The target is an ASPIC/UnbV domain-containing protein from Geodia barretti.

Target sequence: MGPVFVWMNGGGENHWVTLVLKGRMGVDGTGSNADAVGARVHLNAGGRTQVQEVRAGSSYLSMDSIALEFGIGTAVMVDEIEVRWPSGRIQVIEDVPADQVVAIEEPGS

Starting nanobody, numbered sequentially along the chain: QVQLQESGGGLVQAGGSLRLSCAASGSISNFDVMGWYRQAPGKQREFVAISIGGGIKYAGSVKGRFTISRDNAKNTVYLQMNSLEPEDTAVYYCNVPRGISSYWGQGTQVTVSA

All structures and binding effects described here come from computation rather than measurement.

The variant G55D+P97S alters the binder's Gly55 in CDR2, which grazes target Leu61, Ser62 and Met63, and Pro97 in CDR3, which grazes target Val101 and Ala103. In silico, the pair should lower affinity, so the starting nanobody remains the working design. No reliable binding geometry emerges. A carboxylate may be unwelcome beside leucine and methionine, but the two mutations cannot be separated here.

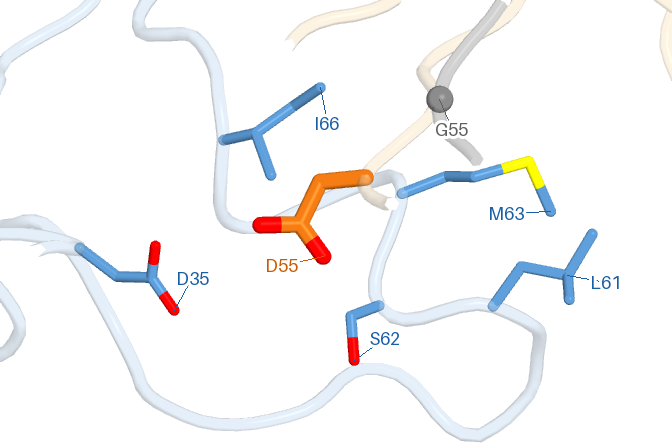
G55D near target Asp35, Leu61, Ser62, Met63 and Ile66, with the old side chain in gray, the new in orange and target residues in blue. In every panel, a dashed line is a polar contact in that particular model; the discussion ignores those that don't recur across predictions.

G99K replaces a CDR3 glycine whose backbone hydrogen-bonds to that of target Ala103. Introduced into the working design, it produces a large predicted loss in binding and is discarded. The binder can no longer be placed with confidence, perhaps because such a close approach of two backbones leaves little room for a side chain.

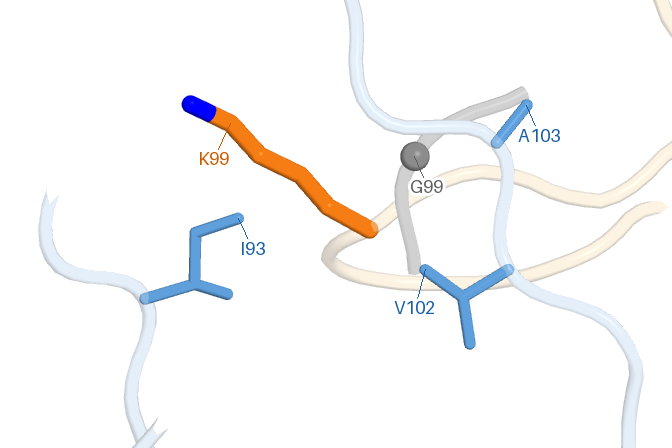
G99K beside target Ile93, Val102 and Ala103.

I52S changes a CDR2 isoleucine that rests against target Val20, Met63 and Ile66. Modelling suggests that the binder loses much of its affinity, and Ile52 stays. The complex is poorly defined, but a small, polar serine would presumably leave this hydrophobic patch uncovered.

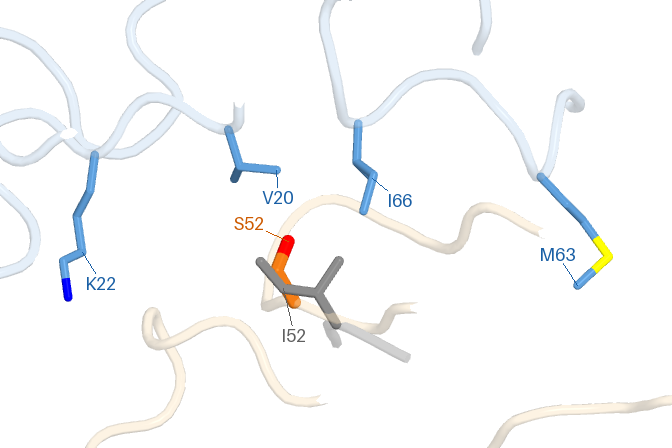
I52S among target Val20, Lys22, Met63 and Ile66.

F31Y adds a hydroxyl to a CDR1 residue whose backbone hydrogen-bonds to target Lys22. After this mutation, the binder is expected to show roughly the affinity of the working design, which keeps Phe31. The binder shifts and Tyr31 only brushes Lys22, suggesting that the hydrogen bond is dispensable or that the shift compensates for it.

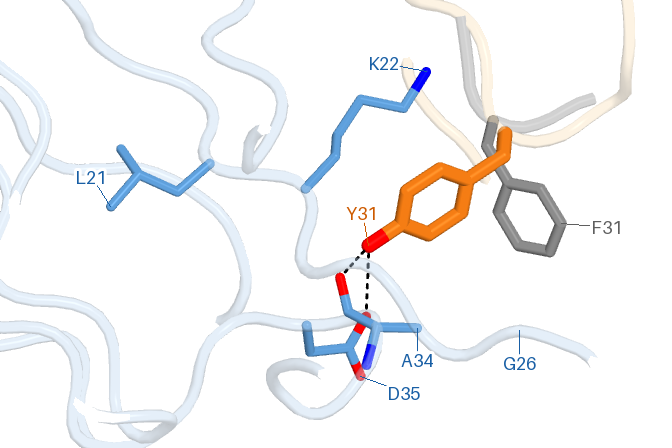
F31Y near target Leu21, Lys22, Ala34 and Asp35.

K57P+P97N replaces the binder's Lys57, which forms a salt bridge from CDR2 to target Glu69, and Pro97, at the edge of target Val101 and Ala103. The computed verdict is strongly detrimental, and neither mutation is kept. No dependable complex results. Proline removes the charge and constrains the backbone, either of which could matter, as could the change at position 97.

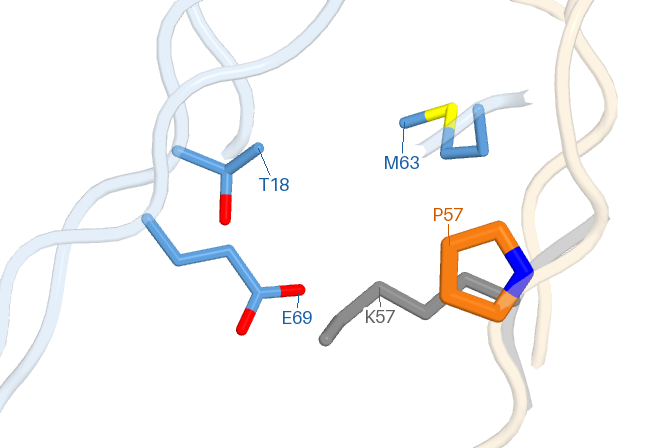
K57P, laid onto the earlier design's pose, with target Thr18, Met63 and Glu69.

D32Q+I50L alters the binder's Asp32, salt-bridged to target Lys22, and Ile50, which lies against target Met63 and Val101. This variant is predicted to lose affinity and is set aside. Its placement is uncertain, and the cost could lie in the neutralized charge, the reshaped hydrophobic side chain, or both.

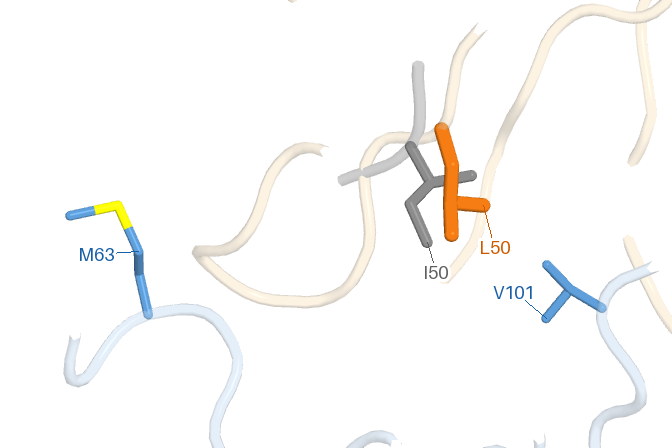
I50L beside target Met63 and Val101.

G99I puts a branched hydrophobic residue in place of the glycine that pairs with the backbone of target Ala103. In silico, it should lower affinity, and glycine is retained. The model settles on no clear arrangement. Although the penalty is milder than with lysine, losses with two such different residues suggest a need for glycine's size or backbone freedom.

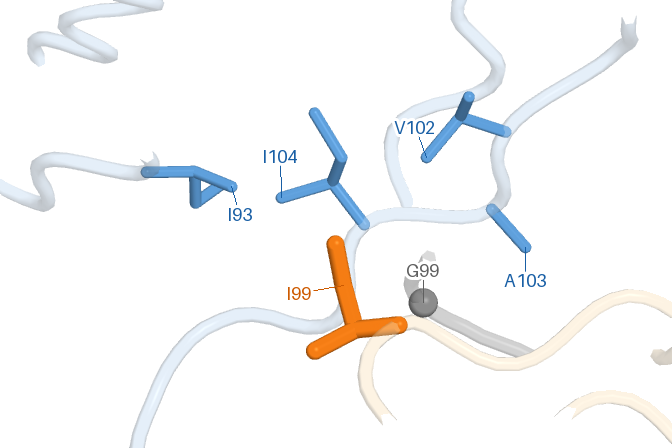
G99I near target Ile93, Val102, Ala103 and Ile104.

I52W+P97E enlarges the binder residue covering target Val20, Met63 and Ile66 and replaces the proline that skims target Val101 and Ala103. In the working design, the pair produces a large computed loss in binding and is dropped. No trustworthy pose is found. Tryptophan may overfill a site that serine underfills, although the glutamate could also be responsible.

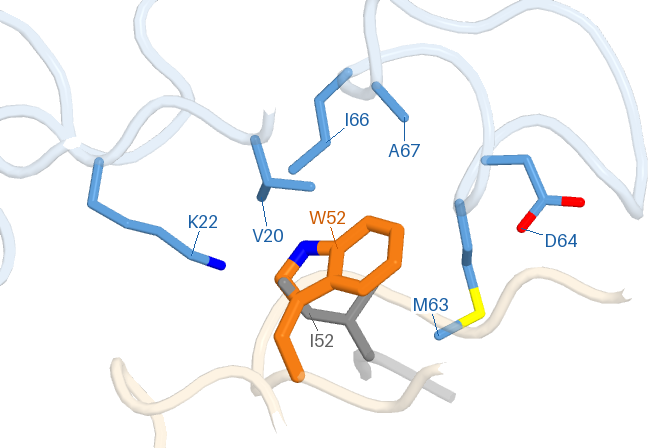
I52W among target Val20, Lys22, Met63 and Ile66.

V33I+P97S lengthens the CDR1 valine that contacts target Val20 and puts serine in place of the proline bordering target Val101 and Ala103. Modelling suggests a steep loss of affinity, so the working design is unchanged. The binding mode is unresolved. Crowding at position 33 and a loosened CDR3 are both plausible causes.

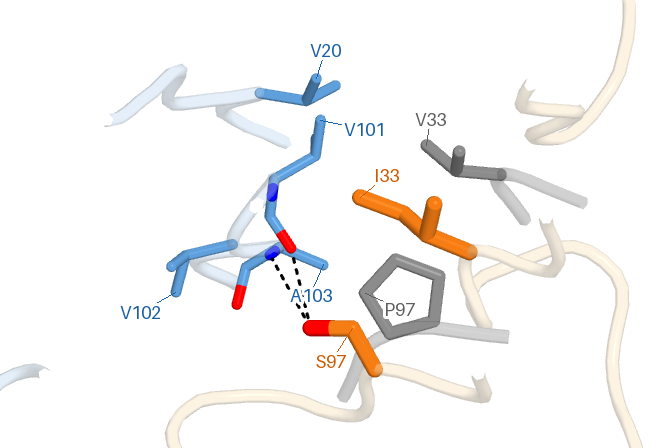
V33I+P97S with target Val20, Val101, Val102 and Ala103.

N30Y replaces a CDR1 asparagine that has no consistent contact with the target. After this mutation, the binder is expected to show a gain in affinity, and the variant becomes the working design. Tyr30 lies against target Lys22, whose long aliphatic stem suits an aromatic ring. The binder also shifts, bringing framework Tyr37 onto target Gln100. In exchange, Phe31 loses its hydrogen bond to target Lys22, and Ile50 and Ile52 part from target Met63 and Ile66, respectively. The benefit may therefore reflect repositioning as much as the ring itself.

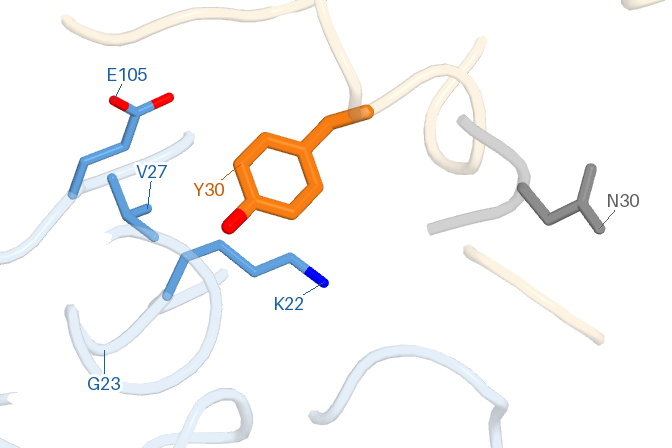
N30Y, with the old binder laid onto the new pose, near target Lys22, Gly23, Val27 and Glu105.

V33F+G54E changes the binder's Val33, which sits against target Val20, and Gly54 in CDR2, which lightly contacts target Met63 and Asp64. The pair is computed to be strongly detrimental and is not adopted. In a shifted pose, Phe33 meets target Val20 and Met63, while Glu54 just reaches target Leu61. Accommodating the ring may displace the binder, though these contacts alone do not explain the loss.

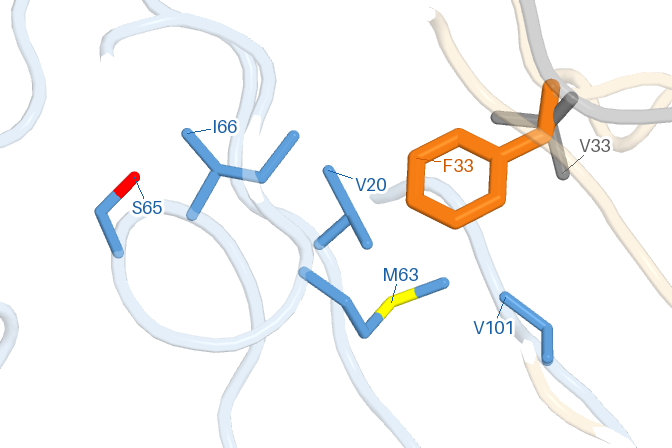
V33F, in the double variant, with target Val20, Met63, Ile66 and Val101.

V33F alone replaces the same valine beside target Val20 while leaving the binder's Gly54 intact. This variant loses a great deal of predicted affinity, and Val33 stays. No convincing complex forms in the model. Phenylalanine is thus sufficient for a large penalty, probably because its ring is too bulky.

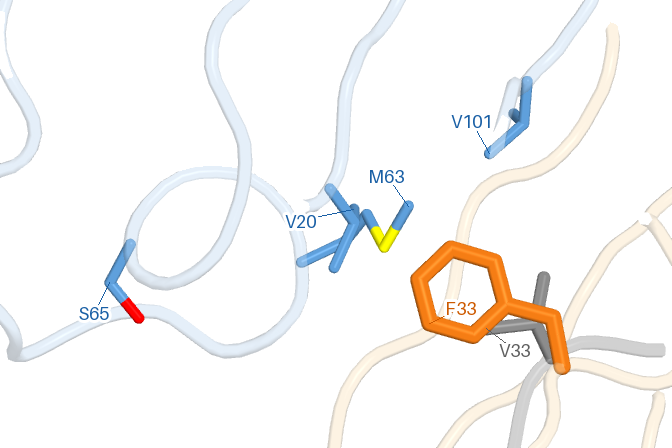
V33F alone, near target Val20, Met63, Ser65 and Val101.

K57V removes the lysine that now leans on target Trp16 as well as pairing with target Glu69. In silico, it should lower affinity, and Lys57 is retained. Val57 contacts target Val6 and Met8 instead. These hydrophobic contacts apparently cannot replace a long, positively charged side chain that serves both an aromatic ring and a carboxylate.

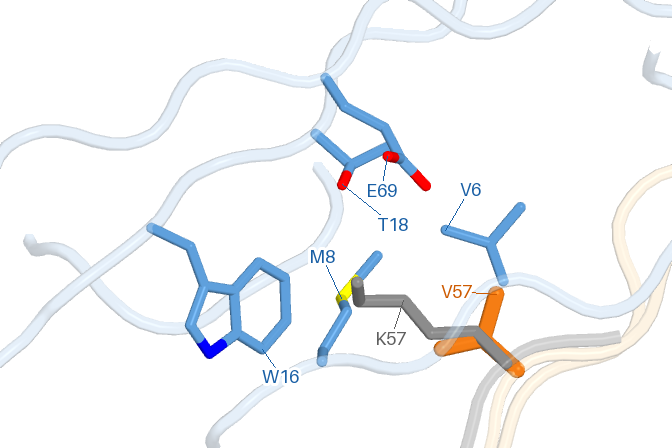
K57V with target Val6, Met8, Trp16 and Glu69.

G55V adds a side chain to a CDR2 glycine that makes only glancing contact with target Met63. Introduced into the working design, it produces a predicted gain in binding and is carried forward with N30Y. Val55 nestles against target Leu61, Ser62, Met63 and Ile66, and the binder's Ile52 regains its contact with Ile66. Valine probably fills a largely nonpolar space, which would also fit the poorer result of the variant carrying aspartate here.

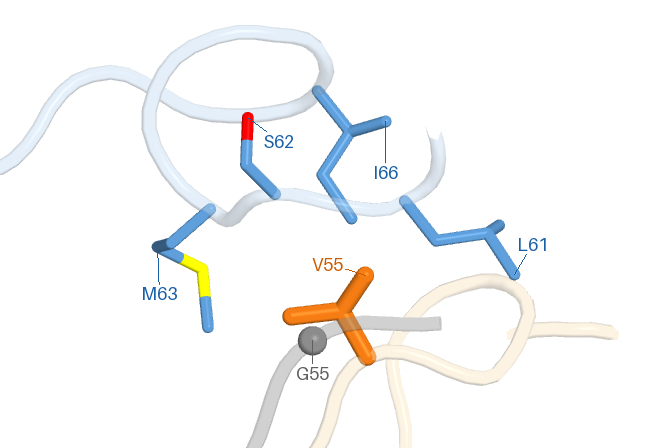
G55V among target Leu61, Ser62, Met63 and Ile66.

G54E alters the neighbouring binder glycine, which now has no persistent target contact. After this mutation, the binder is expected to show a loss in affinity, so Gly54 remains. Glu54 finds no stable partner, and the binder moves, separating Ile52 from target Met63 and Ile66 and Val55 from target Ser62. Glycine may permit the loop shape that positions these hydrophobic neighbours.

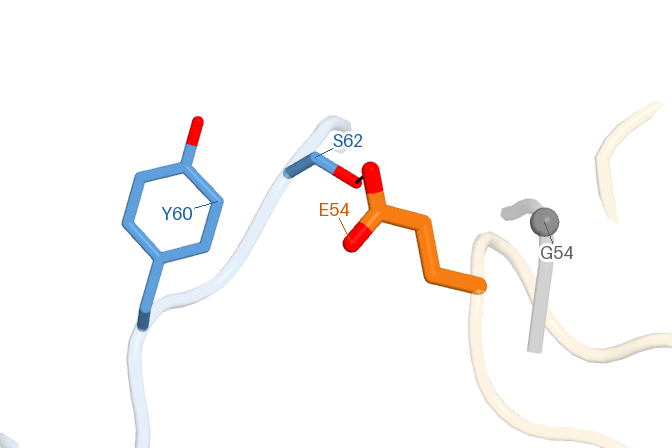
G54E near target Tyr60 and Ser62.

V33F is next made in the design carrying Val55, where Val33 no longer touches the target consistently. The computed verdict is strongly detrimental, and the mutation is rejected. The binder has no well-defined position, suggesting that a valine out of contact does not imply room for an aromatic ring.

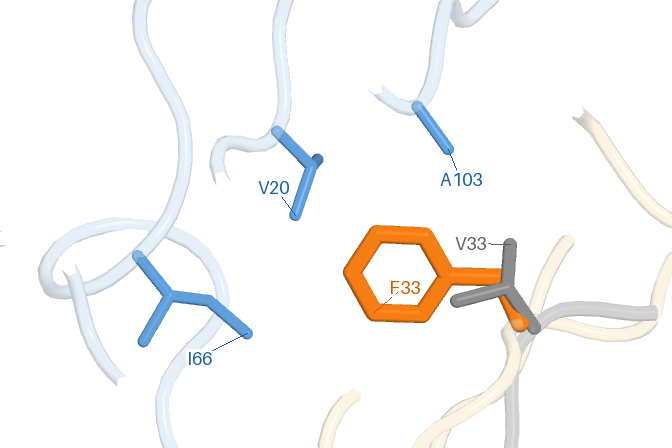
V33F with target Val20, Ile66 and Ala103.

P97V replaces the CDR3 proline, which now rests on target Ala103. The variant is predicted to lose much of its affinity, and Pro97 is kept. No reliable pose is obtained. Since valine is also small and nonpolar, proline's backbone constraint probably matters, perhaps by aligning the binder's Gly99 with Ala103. This agrees with the losses in every double variant that removed it.

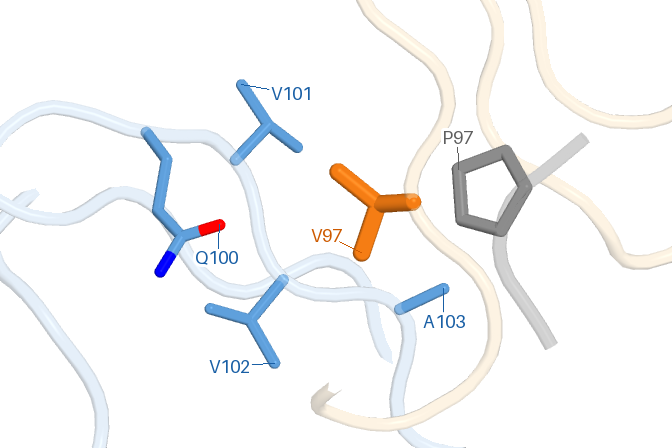
P97V alongside target Gln100, Val101, Val102 and Ala103.

I50L exchanges the CDR2 isoleucine touching target Val101 for its isomer. Modelling suggests that the binder loses affinity sharply, so Ile50 stays. The bound arrangement becomes uncertain. With size and hydrophobicity nearly unchanged, branching next to the backbone seems important, either for the fit or for supporting the binder's strand.

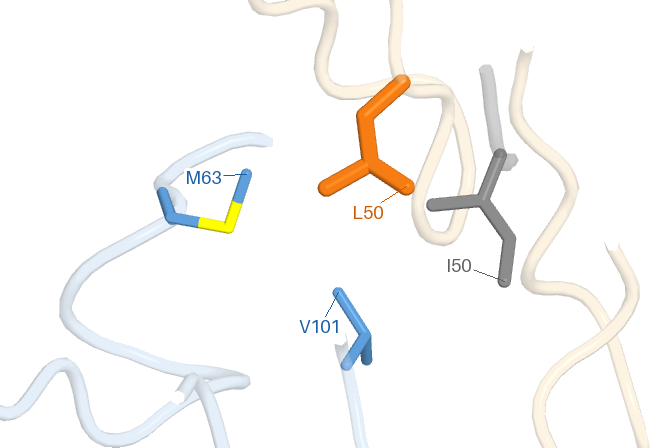
I50L alone, with target Met63 and Val101.

Y30D+I56P changes the binder's Tyr30, now lying against target Lys22 and Glu105, and Ile56 in CDR2, which grazes target Met63. In silico, the pair should raise affinity, and it enters the working design. The pose shifts and Asp30 forms a salt bridge with Lys22, while Pro56 remains at the fringe of Met63. Charge pairing is a plausible source of the gain, but proline could also stiffen CDR2, and neither mutation is tested alone.

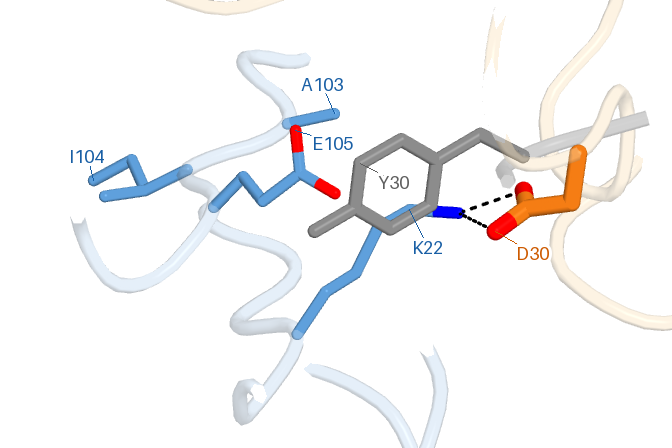
Y30D near target Lys22, Ala103, Ile104 and Glu105.

The best design overall carries N30D+G55V+I56P relative to the starting nanobody. It is predicted to bind far better than the start, although confidence in its modelled interface is moderate.

Final sequence: QVQLQESGGGLVQAGGSLRLSCAASGSISDFDVMGWYRQAPGKQREFVAISIGGVPKYAGSVKGRFTISRDNAKNTVYLQMNSLEPEDTAVYYCNVPRGISSYWGQGTQVTVSA

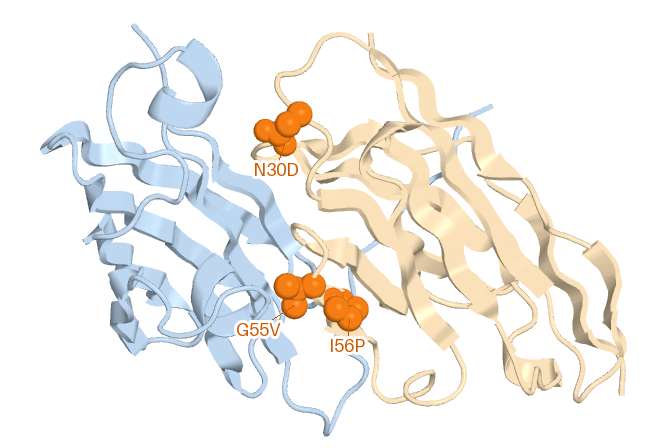
The final complex, with the target in pale blue, the binder in pale orange and side chains that differ from the start as orange spheres.

The predictions favor a binder that covers this target's hydrophobic surface with compact, branched side chains. The binder's Ile52 is central, touching target Val20, Met63, Ile66 and Val101. Around it, Val33 meets target Val20, Ile50 meets target Val101, and Val55 covers target Leu61, Ser62, Met63 and Ile66. Complementary charges flank this core, with binder Asp30, Lys57 and Arg98 pairing with target Lys22, Glu69 and Glu105, respectively. In CDR3, Gly99 bonds to the backbone of target Ala103, probably with support from Pro97. Binder Tyr37, Phe47 and Ile100 add contacts with target Gln100, Trp16 and Ile93, respectively, and Tyr37 also hydrogen-bonds to the backbone of target Val101, but these three and Arg98 are untested by mutation.

The predictions disfavor an aromatic ring at binder position 33, a small polar residue at 52, removal of Lys57, and even the conservative change to leucine at 50. They also favor keeping Gly54, Pro97 and Gly99, which appear to give the loops the shapes that this surface requires.